Side-chain replacements in a nanobody against an EscE/YscE/SsaE co-chaperone

The target is an EscE/YscE/SsaE family type III secretion system needle protein co-chaperone.

Target sequence: MPQSPRELLEEELKSVVRDIQAIEDQIANDPPDTTGELLRMREIQRTYRGIAASIKQAIALEDSRSIA

Starting nanobody, numbered sequentially rather than by an antibody scheme: EVQLVESGGGLVQPGGSLTLSCAASGSSISGYVMAWYRQAPGKKRELVAGILPTGFALYMDSVKGRFTISRDNAKNSVYLQMNSLRAEDTAVYYCAALRAAGGVTTYWGQGTLVTVSS

Predicted structure:
Amino acid sequence: MPQSPRELLEEELKSVVRDIQAIEDQIANDPPDTTGELLRMREIQRTYRGIAASIKQAIALEDSRSIA
Amino acid sequence: EVQLVESGGGLVQPGGSLTLSCAASGSSISGYVMAWYRQAPGKKRELVAGILPTGFALYMDSVKGRFTISRDNAKNSVYLQMNSLRAEDTAVYYCAALRAAGGVTTYWGQGTLVTVSS
Repeated sequence: MPQSPRELLEEELKSVVRDIQAIEDQIANDPPDTTGELLRMREIQRTYRGIAASIKQAIALEDSRSIA
Repeated sequence: EVQLVESGGGLVQPGGSLTLSCAASGSSISGYVMAWYRQAPGKKRELVAGILPTGFALYMDSVKGRFTISRDNAKNSVYLQMNSLRAEDTAVYYCAALRAAGGVTTYWGQGTLVTVSS
């Protein structure tokens, strides 16, 4: 059975959350050599957190449409 | 390894439109989160839009409804359609490929200049 739009969003959210943790782990265990590279990794981490928030909003919208 | 080359920047009047392109080579972008960032003179680089491997797109609030990010994995390319351009959109625009699984991997283009002259 093909996944529903909600199921696809849930899978993507799990993947993005995993990626956020992977970035944090790399910063903690094997940080880049320069301040500029570290700031770039933090910028990317912030981007992934924004993606997670957007996916959560999209899931909430899907749930709203199902009720209607 | 992924190399990214942006194009499509230029001088445009307020209210005008531009399409930025990002051509990738070296490896497929199909597993990457692709994003456009911009940096205006004297400002920090900021995220403009991102698009997941599945095609799910996100935008900063100031560009929602005016900009559209898209990807064409078959052409190994990403696009940013910019409409209703404003002076504050003036910046160097950078394409980025992001992947965190198996270690953080990022690739960046050299940037393309967009000037919106009022």

All structures and changes in binding described here come from computation, not from experiment.

The first design makes the replacement A100R in the binder's CDR3, where alanine rests against Asp19 and Ile23 of the target. Computed binding goes down. The variant has no reliable pose, so it is only an inference that arginine is too long for this spot. The starting nanobody remains the parent, the best design so far, on which the next is built.

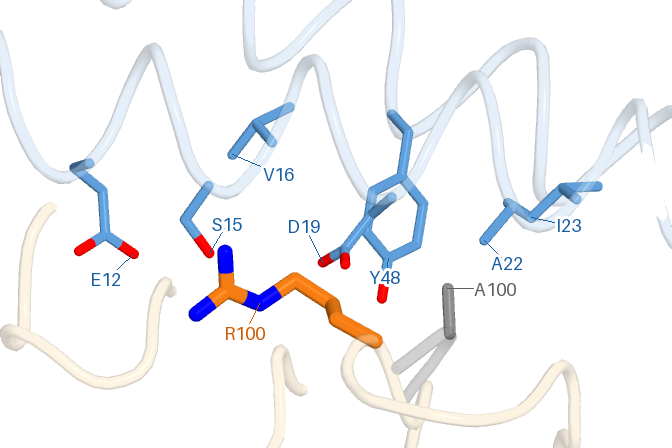
A100R laid onto the parent's pose, with the old side chain gray, the new one orange and target residues, including Asp19, Ile23 and Tyr48, blue. Dashes in these pictures mark polar contacts in a single prediction; the text follows the consensus of the predictions, so the two can differ.

One position along, A101R replaces an alanine that only grazes the target's Asp19. Computed binding goes up sharply, and this design becomes the parent. Arg101 forms a salt bridge with Asp19, hydrogen bonds to the target's Ser15 and lies against its Arg18. The new polar contacts probably outweigh the cost of bringing two positive charges together.

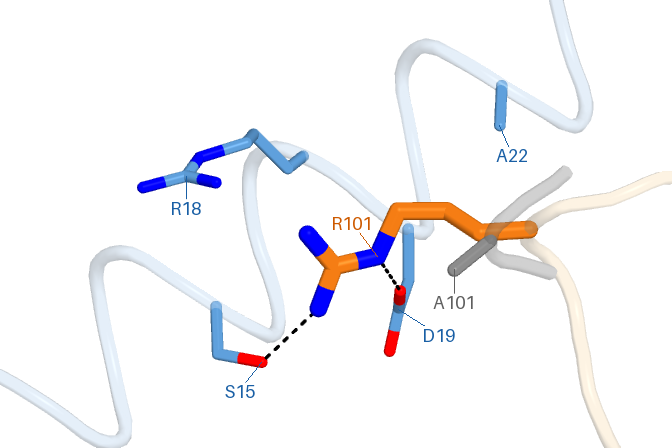
A101R with target residues Ser15, Arg18 and Asp19.

In CDR2, L52Y changes a leucine that touches the target's Glu12 and Ile51. The replacement is predicted to weaken binding greatly. Tyr52 keeps both contacts, reaches the target's Val16 and Tyr48, and hydrogen bonds to its Ser15 and Asp19. These added contacts do not explain the loss, though the rigid ring may crowd the site.

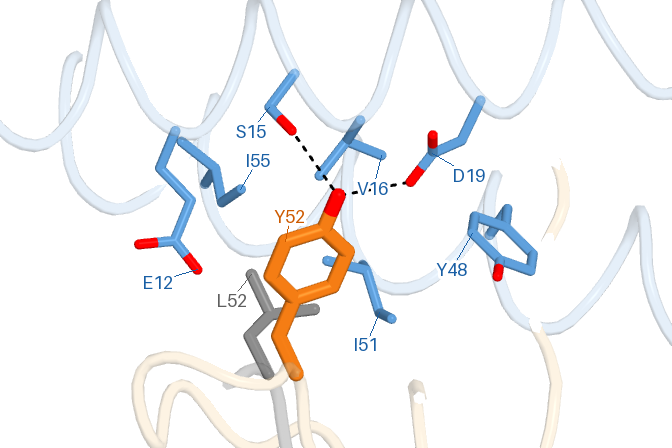
L52Y among target residues Glu12, Ser15, Val16, Asp19, Tyr48 and Ile51.

Val33 of CDR1 sits against the target's Tyr48, and V33A shortens it. Computed binding falls. Alanine hardly reaches the ring, which suggests that valine's methyl groups supply useful hydrophobic contact.

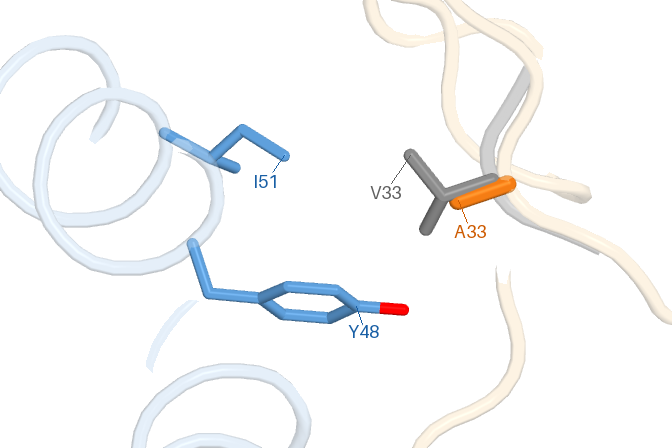
V33A beside target residues Tyr48 and Ile51.

R101E reverses the charge of the binder residue that meets the target's Ser15, Arg18 and Asp19. The result is a large drop in computed binding. No dependable pose emerges, but glutamate cannot keep the salt bridge to Asp19 and would plausibly be repelled by it.

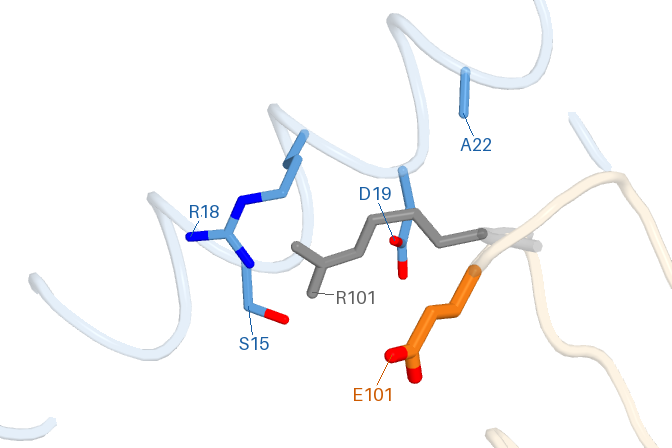
R101E with target residues Ser15, Arg18 and Asp19.

A100G removes the methyl group that, in the current parent, touches the target's Asp19, Ile23 and Tyr48. Computed binding goes down steeply, and the pose is too uncertain to interpret. Glycine may leave a gap while also making CDR3 more flexible and costlier to order.

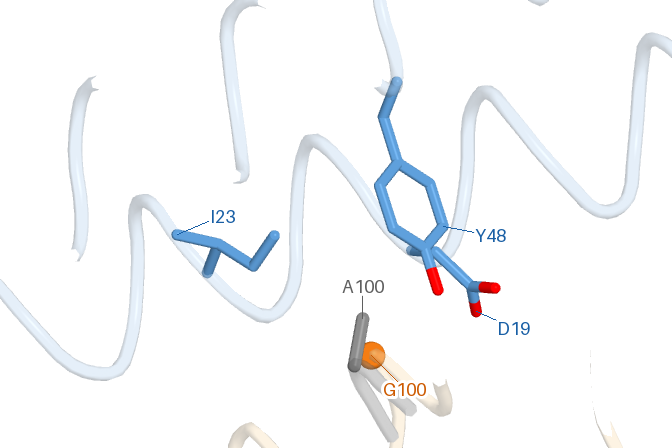
A100G near target residues Asp19, Ile23 and Tyr48.

With L52M, methionine takes the place of the leucine against the target's Glu12 and Ile51. Predicted binding is essentially unchanged, and the parent keeps leucine. Met52 holds both contacts and adds the target's Val16. A flexible hydrophobic chain of similar volume seems to do the same job.

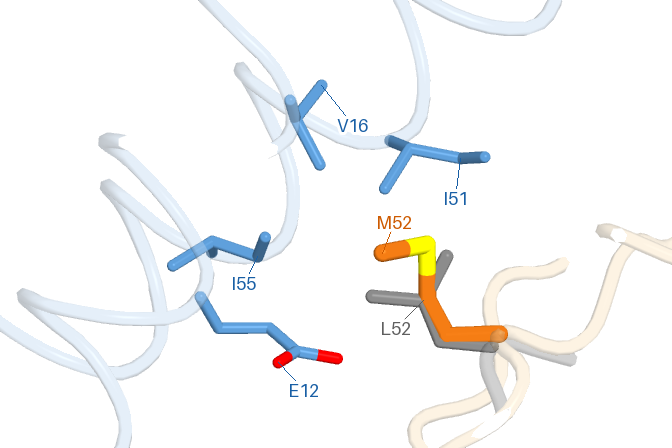
L52M with target residues Glu12, Val16 and Ile51.

Gly103 of CDR3 lightly brushes the target's Gln26, and G103Y gives it an aromatic side chain. This is predicted to weaken binding. Tyr103 lies against the target's Gln26 and Asp30 and hydrogen bonds to both, but the binder's Arg101 loses its bonds to Ser15 and Asp19. The loop may shift to accommodate the ring, giving up more than it gains.

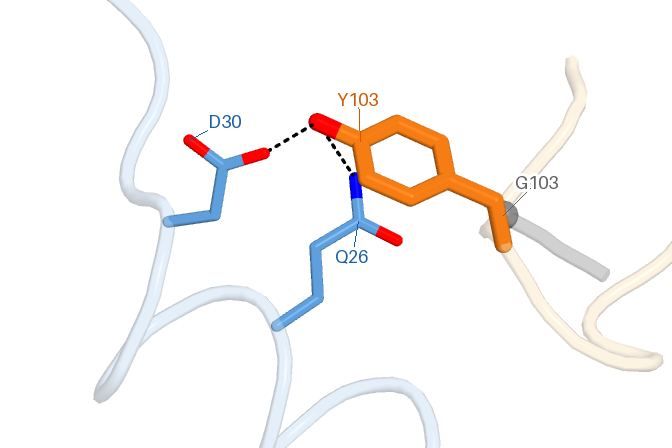
G103Y with target residues Gln26 and Asp30.

A100K puts lysine where the binder's alanine meets the target's Asp19, Ile23 and Tyr48. Computed binding falls far below the parent's. Lys100 finds no lasting contact, and the binder's Arg99 takes over those partners. Its Leu98 also leaves the target's Ile44, Arg101 loses its salt bridge, and Val104 loses a backbone hydrogen bond to the target's Gln26. With arginine, glycine and lysine all faring worse, position 100 appears to suit a methyl group and little else.

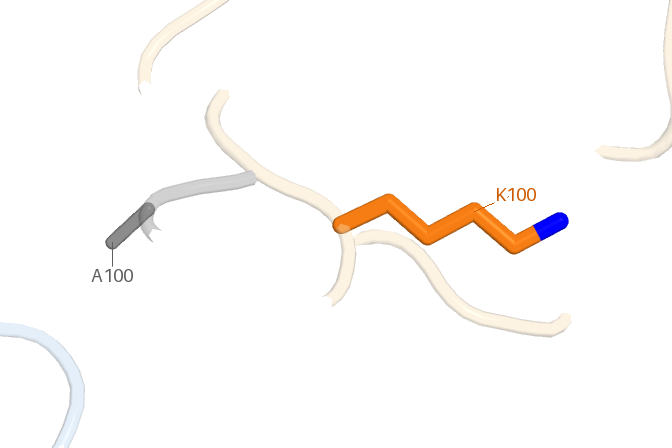
A100K, with the parent laid onto the variant's pose.

L52N offers the target's Glu12 and Ile51 an amide in place of leucine's hydrocarbon. Binding is predicted to weaken considerably. Asn52 hydrogen bonds to Glu12 and still touches Ile51, but the surrounding interface rearranges. Although some contacts appear, the binder's Phe56, Leu58 and Leu98 part from the target's Ser54, Ile51 and Tyr48, respectively. A polar group probably cannot stand in for the hydrophobic packing here.

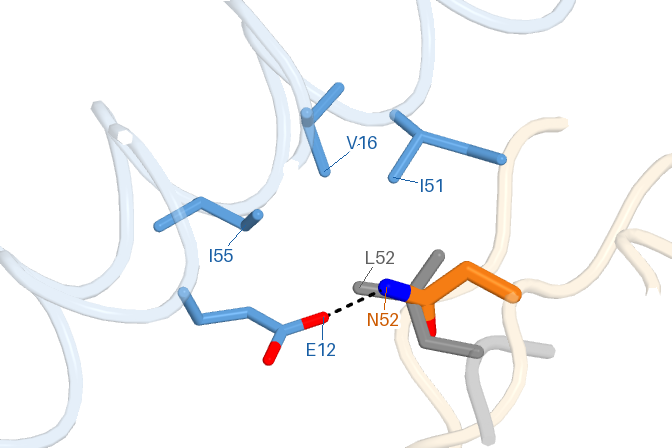
L52N near target residues Glu12, Val16 and Ile51.

R101Y exchanges the arginine bonded to the target's Ser15 and Asp19 for tyrosine. Computed binding goes down by a wide margin. Tyr101 merely skims Asp19, as alanine did, so arginine's advantage likely comes from charge and hydrogen bonding more than from bulk.

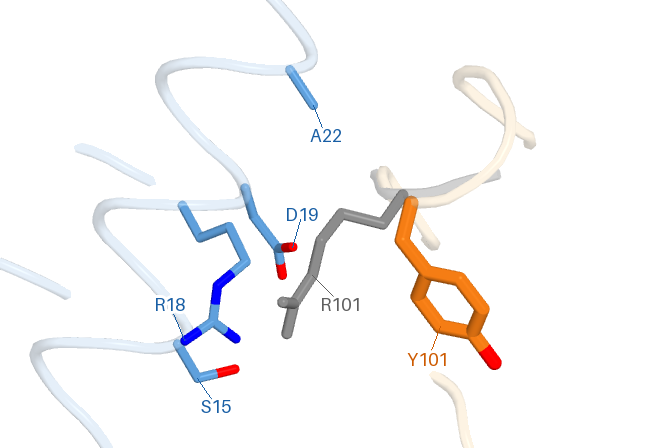
R101Y with target residues Ser15, Arg18 and Asp19.

Thr54 of CDR2 rests on the target's Glu12 and hydrogen bonds to it, and T54A trims it to alanine. This is predicted to weaken binding severely. Ala54 has only marginal contact with Glu12, and the missing hydroxyl is a likely cause.

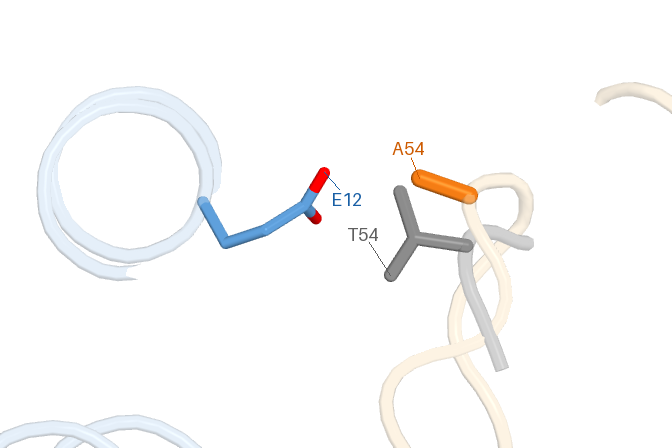
T54A beside target residue Glu12.

V104L lengthens a CDR3 valine that touches the target's Ile23, Gln26 and Met41. Computed binding goes up, and the replacement joins Arg101 in a new parent. Leu104 keeps Ile23, Met41 and the backbone hydrogen bond to Gln26, while trading its packing against Gln26 for the target's Ile44. It probably fills this hydrophobic patch more completely.

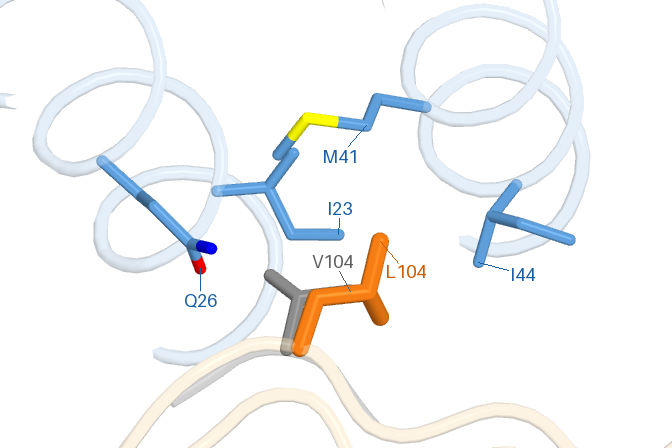
V104L among target residues Ile23, Gln26, Met41 and Ile44.

Also in CDR3, L98I swaps the leucine lying on the target's Ile44 and Tyr48 for its isomer. Predicted binding weakens. Ile98 touches the same residues, so the contacts offer no explanation, although branching nearer the backbone may fit less well.

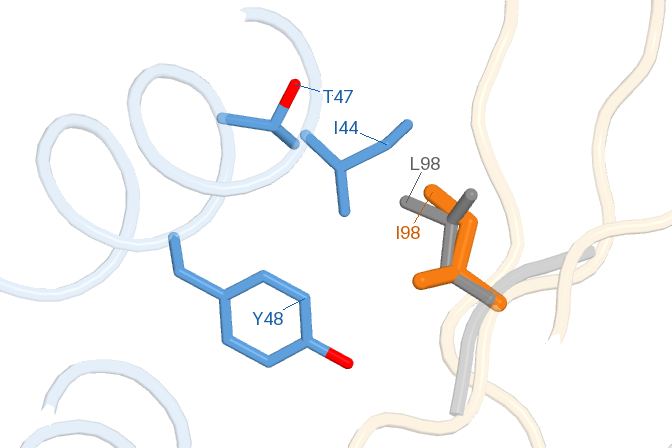
L98I with target residues Ile44, Thr47 and Tyr48.

T54S takes a methyl group from the threonine that touches and hydrogen bonds to the target's Glu12. Computed binding stays about level, and the parent retains threonine. Ser54 gives up the packing but keeps the hydrogen bond. Set beside T54A, this points to the hydroxyl as the part that matters.

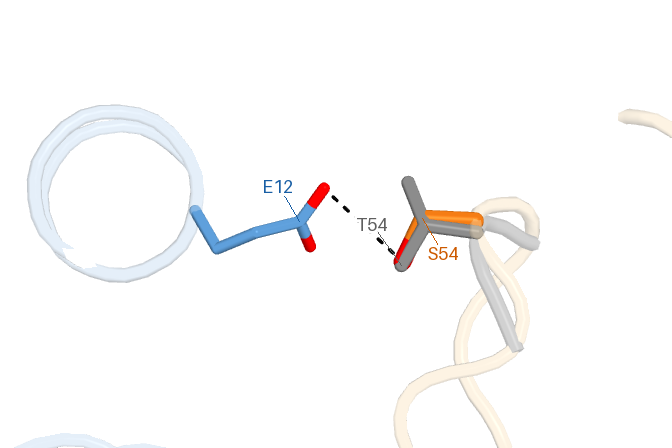
T54S beside target residue Glu12.

T106D introduces a negative charge where a CDR3 threonine touches the target's Ile44. It is predicted to strengthen binding, and the design becomes the parent. Asp106 stays on Ile44 and gains packing and a salt bridge with the target's Arg40. That pairing likely drives the gain, even though the binder's Arg101 loses its bridge to Asp19, along with its proximity to the like-charged Arg18.

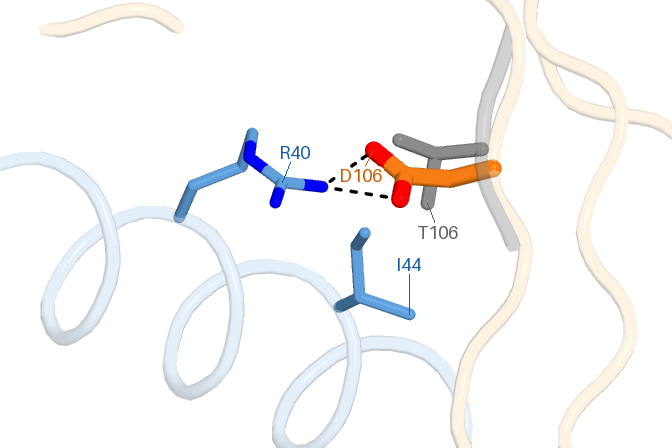
T106D with target residues Arg40 and Ile44.

In this parent, Leu52 touches the target's Glu12, Val16 and Ile51, and L52N is made in the new setting. Computed binding again goes down sharply. Asn52 hydrogen bonds to Glu12 and holds Ile51 but not Val16, and the binder's Phe56 once more leaves the target's Ser54. The same result in two parents supports a preference for a nonpolar side chain.

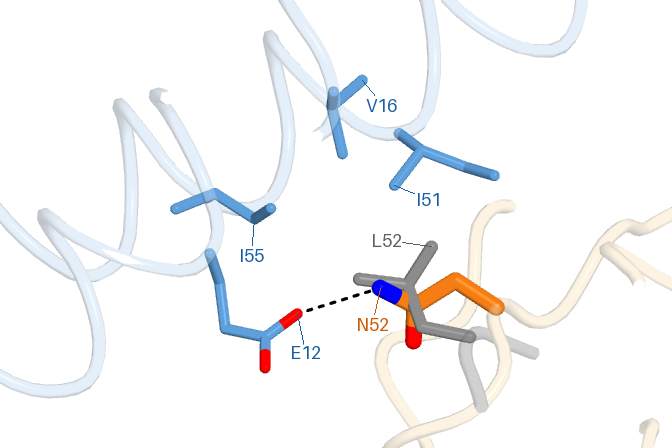
L52N with target residues Glu12, Val16, Ile51 and Ile55.

The best design overall carries A101R, V104L and T106D. Its interface is modelled with confidence, and its predicted binding is far stronger than that of the starting nanobody.

Final sequence: EVQLVESGGGLVQPGGSLTLSCAASGSSISGYVMAWYRQAPGKKRELVAGILPTGFALYMDSVKGRFTISRDNAKNSVYLQMNSLRAEDTAVYYCAALRARGGLTDYWGQGTLVTVSS

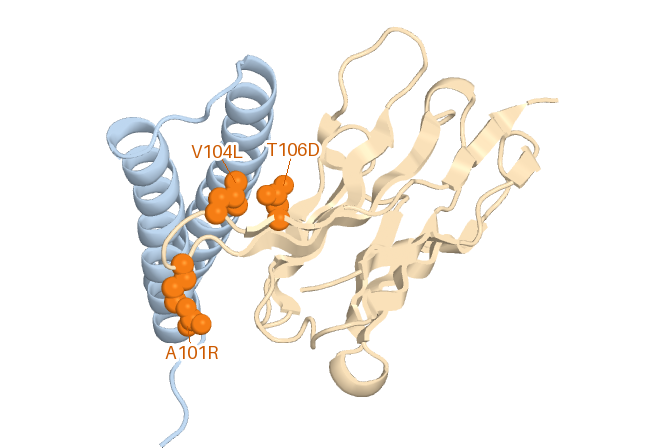
The final complex, with the target pale blue, the binder pale orange and the side chains changed by A101R, V104L and T106D as orange spheres.

The predictions favor a binder that covers the target's helices with closely fitted hydrophobic side chains. That means valine at 33 and leucine at 98 against the target's Tyr48, leucine or methionine at 52 against its Ile51, and leucine at 104 across its Ile23, Met41 and Ile44. Position 100 does best with a small alanine. The binder's Tyr37, Arg45, Leu47, Phe56, Leu58 and Trp108 also line the interface, but their preferences are untested.

Around that core, the predictions favor polar groups matched to the target's charges: a hydroxyl at 54 for Glu12 and aspartate at 106 for Arg40. Arginine is clearly the best residue tried at 101, although its salt bridge to Asp19 is absent from the final model. They disfavor tyrosine or asparagine at 52, alanine at 33 or 54, isoleucine at 98, glycine or long basic chains at 100, glutamate or tyrosine at 101, and tyrosine at 103, even where such a replacement adds contacts of its own.